# Side-chain changes in a minibinder for a thioredoxin domain

The target is a thioredoxin domain-containing protein from Piscirickettsiaceae.

Target sequence: MTPSQAQETPEITFIDLDGKSSKLSDYRGKWVVVNLWATWCPPCLKEIPDLVMFHEDHAKKDAIVIGVNYEDIDPQKVKNFAESQLVNYPIVRFEGKVDGRTTPFGKLQGLPTTYMITPEGKIVAARTGMVDGKMLEDFINNYQ

Starting binder sequence: MKVYTFEEMEKAIDKVFEEAEREVEKRGEPYIELIEVRFKDGEVKKVYVIFYKDEDGEFDAFYAGAESEEEAKESYKEIR

Modelled complex:
């Protein structure tokens, strides 16, 4: 029985918009809200203010937001977009090219998609559709 | 089909979504909008957005990753 309980979340590598790599495991000890988005996605744009506020309120204590840009456009365009939206959280990409259908976490149903990752690195929730700060806080506060 | 430059969308995003929420309430059911976003560099994206009420009765939306209205309807069924 012991070997079946030893599964862990696969190591995920992020590449920031300057080409610098980081890992999901770098964020152990905090909740990680992984938000998949694209510059041309209207509901992704609609939720950005709530994500910014959540990150501002939580990043120095218990939770961070990571915005994963799910498109293959020039990284400088993504930087310009994030600046125009006053994004305050890391913007990164997964390794490799997007296929519009998958992520390292599984099948992609649409955008935005948000994954909730525990301080121990386990994926415990996913949502296709928009989130807000109350939804994120309630999930974390009620998680047992 | 509704058409926006990115700047127009950014400026009007709250109004766009307020109108969509009223339309969902008026219809009493989900609906799909084809939205065209035009960027300054000449790039154009056409996206199907699904507007609906989630399981708690709250307004929600997502981009379906679809190339037709029928494909977008299937995406909505999969998350419901």
């Amino acid at each position: 029985m012991t070997p079946s309980q030893a599964q862990e979340t696969p190591e995920i590598t992020f590449i920031d918009l300057d080409g610098k790599s980081s890992k999901l495991s770098d964020y152990r000890g905090k909740w990680v809200v992984v938000n998949l988005w694209a510059t041309w996605c209207p509901p992704c744009l609609k939720e950005i203010p709530d994500l910014v506020m959540f990150h501002e309120d939580h990043a120095k204590k218990d939770a961070i937001v990571i915005g994963v840009n799910y498109e293959d456009i020039d990284p400088q365009k993504v930087k310009n977009f994030a600046e125009s939206q006053l994004v305050n959280y890391p913007i990164v990409r997964f390794e490799g090219k997007v296929d519009g259908r998958t992520t390292p976490f599984g099948k992609l149903q649409g955008l935005p998609t948000t994954y909730m990752i525990t301080p121990e690195g386990k994926i415990v929730a996913a949502r296709t559709g928009m989130v807000d700060g109350k939804m994120l806080e309630d999930f974390i506060n009620n998680y047992q | 089909m509704k058409v926006y430059t990115f700047e127009e969308m950014e400026k009007a995003i709250d109004k766009v979504f307020e109108e969509a929420e009223r339309e969902v309430e008026k219809r009493g059911e989900p609906y799909i909008e084809l939205i065209e976003v035009r960027f300054k560099d000449g790039e154009v994206k056409k996206v199907y957005v699904i507007f609906y009420k989630d399981e708690d009765g709250e307004f929600d939306a997502f981009y379906a990753g679809a190339e037709s209205e029928e494909e977008a309807k299937e995406s909505y069924k999969e998350i419901r």

Every structure and binding outcome described here is a computational prediction, not a measurement.

## Round 1: p.Glu10Lys

With p.Glu10Lys in the binder's first helix, the modelled interaction gets weaker, so the starting design remains the baseline. Glu10 hydrogen-bonds to target Ser84 and Gln85 and rests against the latter, whereas lysine keeps only the Ser84 bond. The reversed charge may matter, but the contacts do not settle the cause.

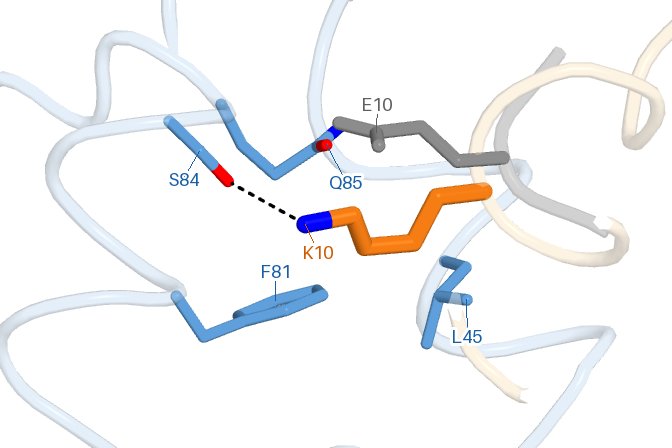
The p.Glu10Lys site with target Leu45, Phe81, Ser84 and Gln85, showing the old side chain in gray, the new one in orange and target residues in blue. In every panel, a dashed line is a polar contact in that particular model; the description keeps to bonds found in a majority of the models.

## Round 2: p.Asp60Val

The substitution p.Asp60Val, in binder strand 4, makes the modelled interaction much weaker. Aspartate forms a salt bridge with target Arg127, lies against Gly129 and hydrogen-bonds to the Met130 backbone. Nonpolar valine only grazes this stretch, and binder Glu78 loses its salt bridge to target Lys107. New contacts from binder Phe59 and Ala61 to Met130 do not compensate, suggesting that the carboxylate is an important anchor.

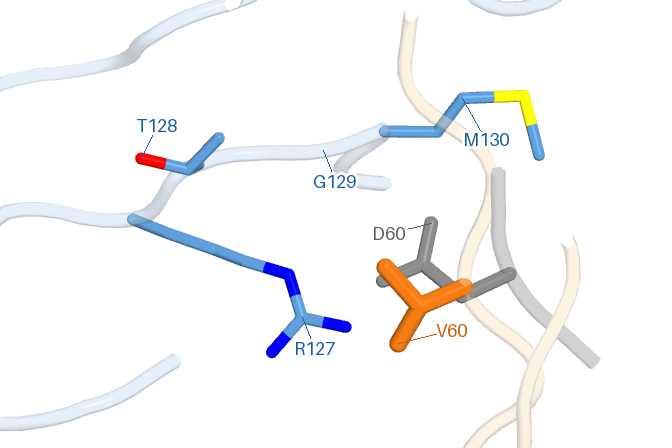
The p.Asp60Val site beside target Arg127, Thr128, Gly129 and Met130.

## Round 3: p.Ala61Tyr

After p.Ala61Tyr, also in strand 4, the modelled interaction is far weaker. Alanine sits just within reach of target Pro43, Pro112, Gly129 and Met130. The tyrosine variant cannot be placed reliably on the target, so crowding by the large ring is only a plausible explanation.

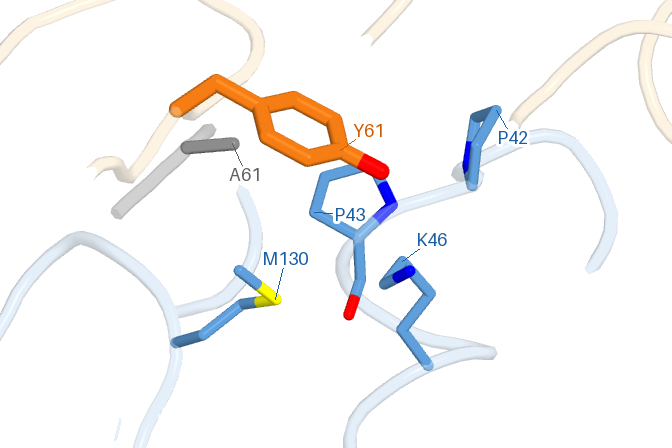
The p.Ala61Tyr substitution with target Pro42, Pro43, Lys46 and Met130.

## Round 4: p.Phe17Ile

In binder helix 1, p.Phe17Ile greatly weakens the modelled interaction. The phenyl ring spans target Pro42, Pro43, Lys46 and Met130, while isoleucine reaches only Lys46. Binder Phe59 picks up Met130, but binder Val47 loses Pro42. A broad ring probably covers this largely nonpolar patch better than a shorter, branched side chain.

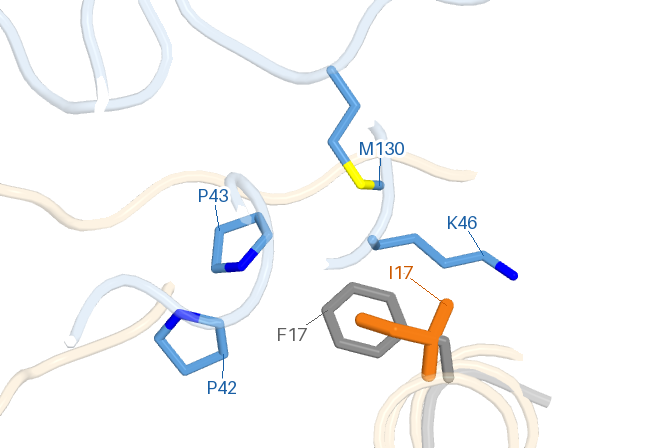
Target Pro42, Pro43, Lys46 and Met130 around p.Phe17Ile.

## Round 5: p.Ile13Ala

One helical turn away, p.Ile13Ala leaves the modelled interaction much weaker. Isoleucine nestles against target Pro42, Leu45 and Lys46, whereas alanine makes no lasting contact. Binder Glu10 also loses its hydrogen bond to target Gln85. A methyl group seems too small to fill this space.

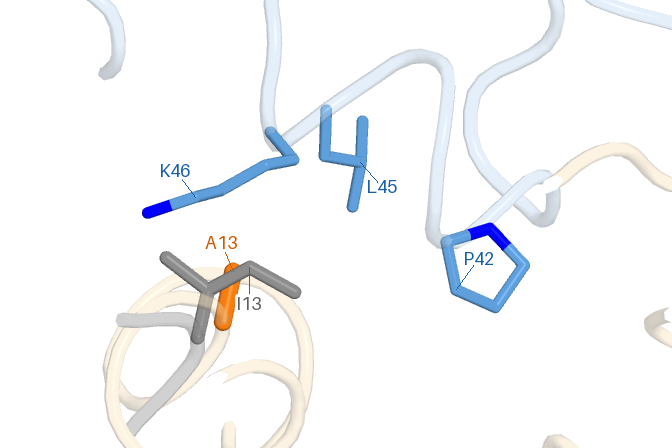
The p.Ile13Ala site with target Pro42, Leu45 and Lys46.

## Round 6: p.Glu10Gln and p.Phe62Tyr

Combining p.Glu10Gln in helix 1 with p.Phe62Tyr in strand 4 leaves the modelled interaction about the same, and neither is kept. Glutamine trades the hydrogen bonds to target Ser84 and Gln85 for packing against Phe81. Tyrosine meets target Thr128, as phenylalanine does. Elsewhere, binder Phe6 gains target Thr39, and binder Glu78 loses its salt bridge to Lys107. These changes may each be minor, or they may cancel.

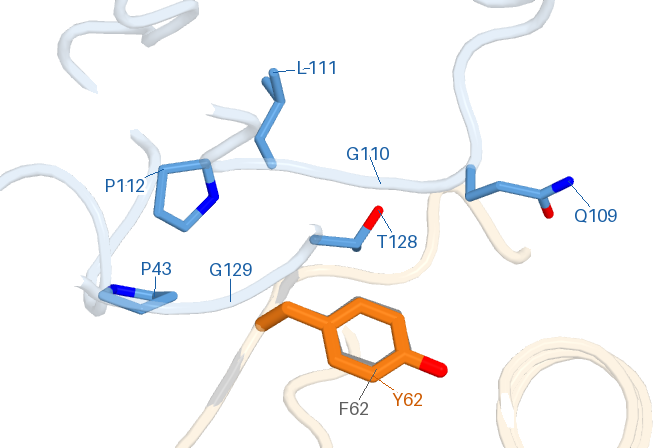
The p.Phe62Tyr site among target residues including Gln109, Gly110, Leu111 and Thr128.

## Round 7: p.Tyr63Leu

With p.Tyr63Leu in strand 4, the modelled interaction gets stronger, and this design becomes the baseline. Both residues touch target Trp40 and share a backbone hydrogen bond with target Leu111. Leucine exchanges packing against Leu111 for target Cys41 and Pro43, while binder Phe62 gains target Gly110. Its compact aliphatic shape may fit beside Cys41 better than a flat ring.

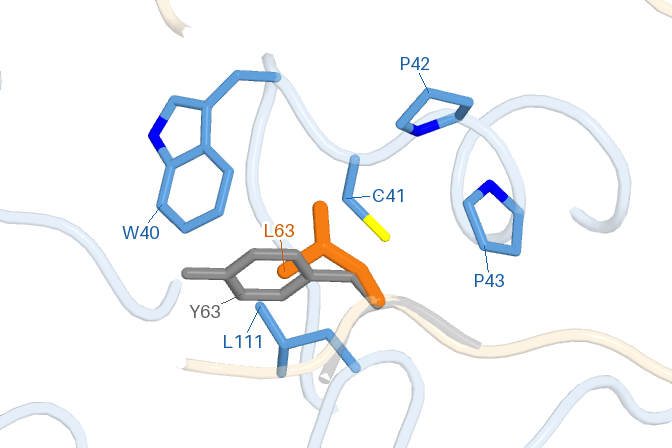
The p.Tyr63Leu substitution with target Trp40, Cys41, Pro43 and Leu111.

## Round 8: p.Leu63Phe and p.Ser75Gln

Together, p.Leu63Phe in strand 4 and p.Ser75Gln in helix 2 weaken the modelled interaction. Phenylalanine retains target Trp40 and the backbone bond to Leu111 but gives up Cys41 and Pro43. Serine brushes target Gln109, while glutamine finds no consistent partner. Binder Phe62 and Glu78 also lose their packing against target Gly110 and Gln109, respectively. Either substitution could be responsible, and both are discarded.

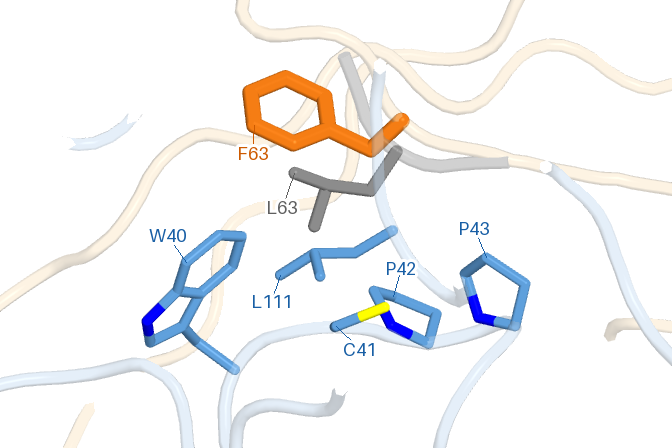
Target Trp40, Cys41, Pro43 and Leu111 around p.Leu63Phe.

## Round 9: p.Asp54Trp and p.Phe59Thr

The pair p.Asp54Trp and p.Phe59Thr, in strands 3 and 4, yields a far weaker modelled interaction. Tryptophan lies against target Arg127 but cannot reproduce aspartate's salt bridge, and threonine loses phenylalanine's glancing contact with target Met130. Binder Glu10 also stops packing against target Gln85, as does binder Phe17 against Pro42. The lost charge pairing is a likely contributor, though it is not tested alone.

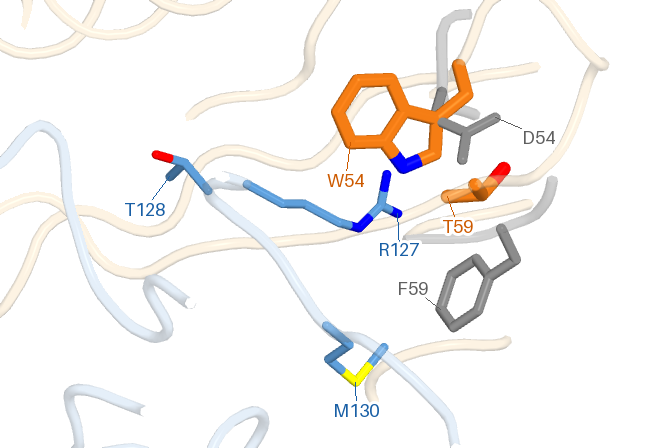
The p.Asp54Trp and p.Phe59Thr sites with target Arg127, Thr128 and Met130.

## Round 10: p.Ser75Ile

In helix 2, p.Ser75Ile strengthens the modelled interaction and joins Leu63 in the baseline. Isoleucine packs against target Gln109, which serine hardly reaches, and binder Gly65 gains a backbone hydrogen bond to the same residue. The larger nonpolar side chain may steady this target loop for backbone pairing. That apparently outweighs the packing that binder Glu10, Phe62 and Glu78 lose with target Gln85, Gly110 and Gln109, respectively.

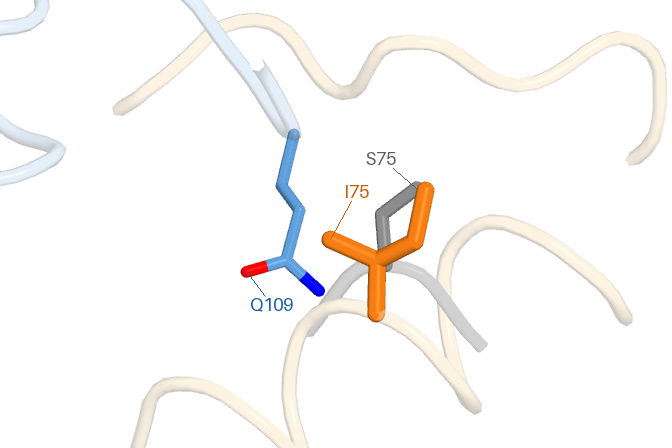
The p.Ser75Ile site next to target Gln109.

## Round 11: p.Leu63Phe

When p.Leu63Phe is made alone, the modelled interaction becomes much weaker. In this baseline, leucine contacts target Trp40 and Cys41, whereas phenylalanine contacts Trp40 and Leu111. The backbone bond to Leu111 survives, and binder Val47 gains target Pro42. Phenylalanine and tyrosine both miss Cys41 and both fare worse than leucine, which suggests that the site suits leucine's shape better than a ring.

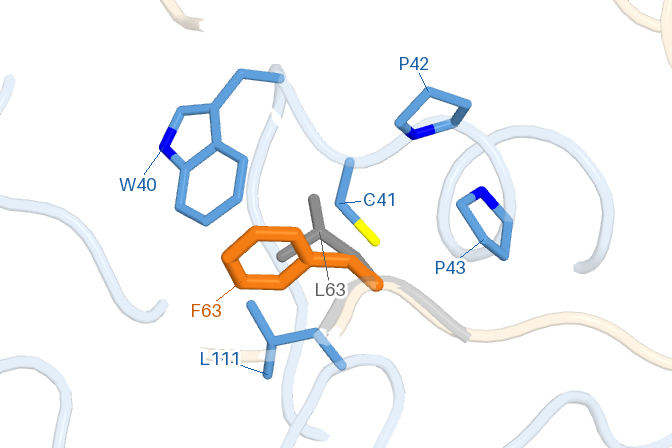
The p.Leu63Phe substitution beside target Trp40, Cys41, Pro42 and Leu111.

## Round 12: p.Phe6Ala and p.Met9Leu

The helix 1 substitutions p.Phe6Ala and p.Met9Leu make the modelled interaction stronger, and both enter the baseline. Alanine gives up the ring's contact with target Phe81, while leucine meets target Pro42 and Leu45 just as methionine does. Binder Glu10 loses its hydrogen bonds to target Ser84 and Gln85. These contacts do not explain the gain, and neither substitution can be credited separately.

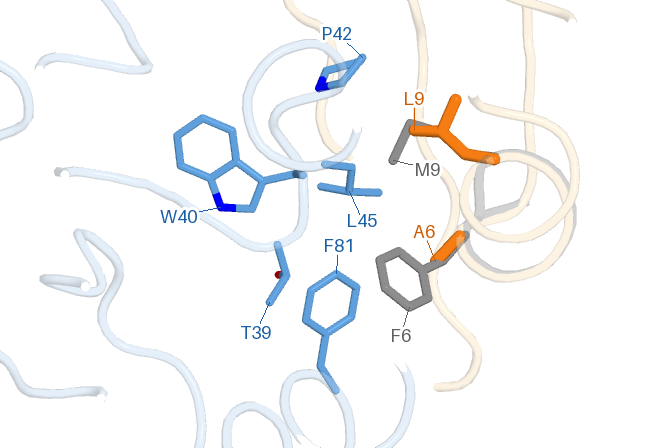
The p.Phe6Ala and p.Met9Leu sites with target Trp40, Pro42, Leu45 and Phe81.

## Round 13: p.Gly65Ser

With p.Gly65Ser, in the loop after strand 4, the modelled interaction is essentially unchanged, so glycine stays. Serine preserves the backbone bond to target Gln109 and adds packing against it, along with hydrogen bonds to target Gly100 and Arg101. Such polar contacts may only repay the cost of displacing water.

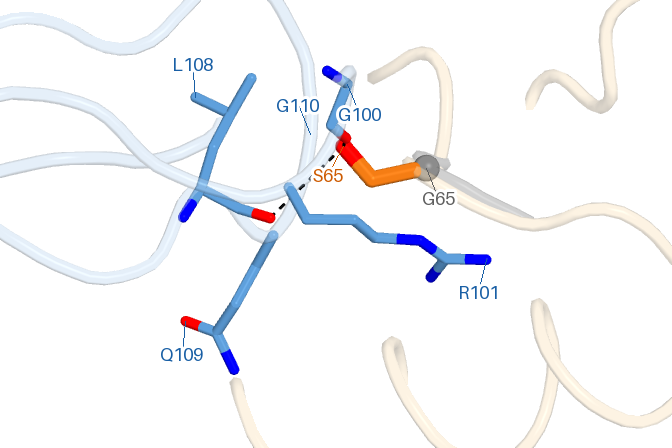
Target Gly100, Arg101 and Gln109 near p.Gly65Ser.

## Round 14: p.Ala61Tyr

Repeated on the current baseline, p.Ala61Tyr again makes the modelled interaction far weaker. Alanine still skims target Pro43, Pro112, Gly129 and Met130, and tyrosine again gives no trustworthy binding arrangement. A residue with little contact may nonetheless occupy a place with no room to grow.

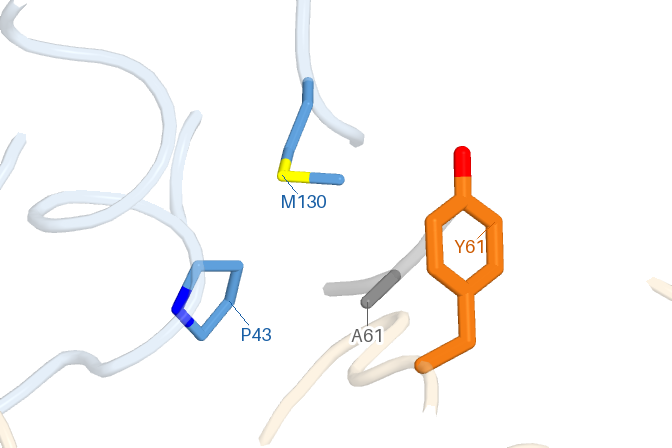
The p.Ala61Tyr variant laid onto the earlier design's pose, with target Pro43 and Met130.

## Round 15: p.Ile13Leu and p.Ala64Leu

Pairing p.Ile13Leu in helix 1 with p.Ala64Leu in strand 4 sharply weakens the modelled interaction. Leu13 keeps isoleucine's contacts with target Pro42, Leu45 and Lys46. Ala64 lightly touches target Gln109 and Gly110, but Leu64 has no stable contact. Binder Gly65 and Ile75 both let go of Gln109 and binder Leu9 loses Leu45, although binder Phe62 gains target Gly129. Bulk at position 64 may disturb the fit around Gln109, but position 13 could also contribute.

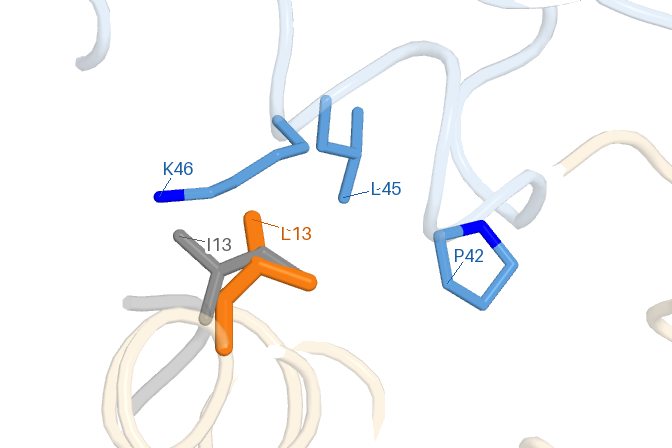
The p.Ile13Leu site with target Pro42, Leu45 and Lys46.

## Round 16: p.Phe39Ala and p.Asp60Glu

With p.Phe39Ala in strand 2 and p.Asp60Glu in strand 4, the modelled interaction gets weaker, and the baseline stands. Alanine loses the ring's contact with target Trp40. Glutamate keeps the bonds to target Arg127 and Met130 but no longer lies against Gly129. Binder Val37 and Leu63 gain target Trp40 and Pro43, respectively, yet salt bridges disappear from binder Asp41 to target Lys77 and from binder Asp54 and Glu55 to Arg127. The missing ring, the longer acid or both could be at fault.

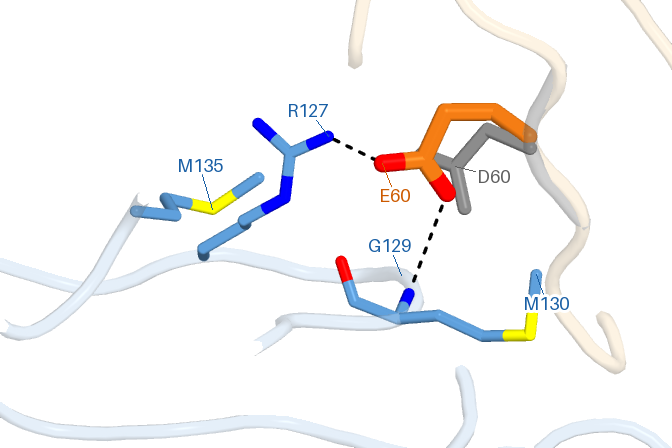
The p.Asp60Glu substitution with target Arg127, Gly129, Met130 and Met135.

## The best design

The best design carries p.Phe6Ala, p.Met9Leu, p.Tyr63Leu and p.Ser75Ile. Its modelled interaction is much stronger than that of the starting design, and its interface is predicted with confidence.

Final binder sequence: MKVYTAEELEKAIDKVFEEAEREVEKRGEPYIELIEVRFKDGEVKKVYVIFYKDEDGEFDAFLAGAESEEEAKEIYKEIR

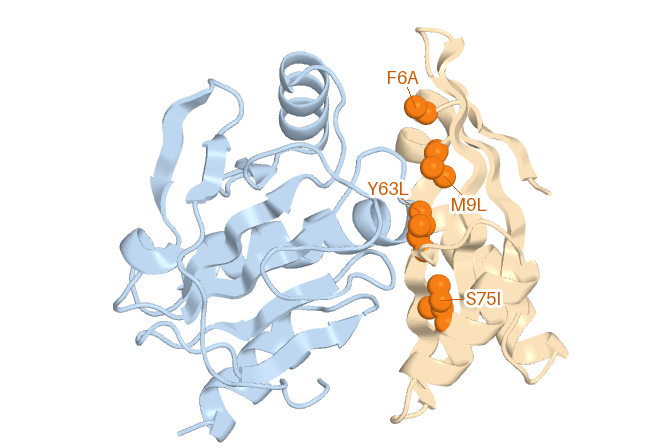
The whole final complex, with the target in pale blue, the binder in pale orange and the side chains that differ from the start as orange spheres.

## What this target wants from a binder

The predictions favor close nonpolar packing over target Trp40, Cys41, Pro42, Pro43 and Leu45. On the binder, that means a substantial aliphatic residue such as isoleucine at 13, a phenyl ring at 17 and leucine at 63. Ala6 and Leu9 are favored as a pair. Binder Phe39 covers target Trp40, though its own contribution is not isolated.

Along the target's Gln109–Leu111 loop, they favor backbone hydrogen bonds from binder positions 63 and 65, with isoleucine at 75 against Gln109. Near target Arg127 they favor acidic side chains, most clearly aspartate at binder position 60 and probably at 54.

The predictions argue against lysine at binder position 10, alanine at 13, isoleucine at 17, valine at 60, an aromatic ring at 63, and a side chain as large as tyrosine at 61.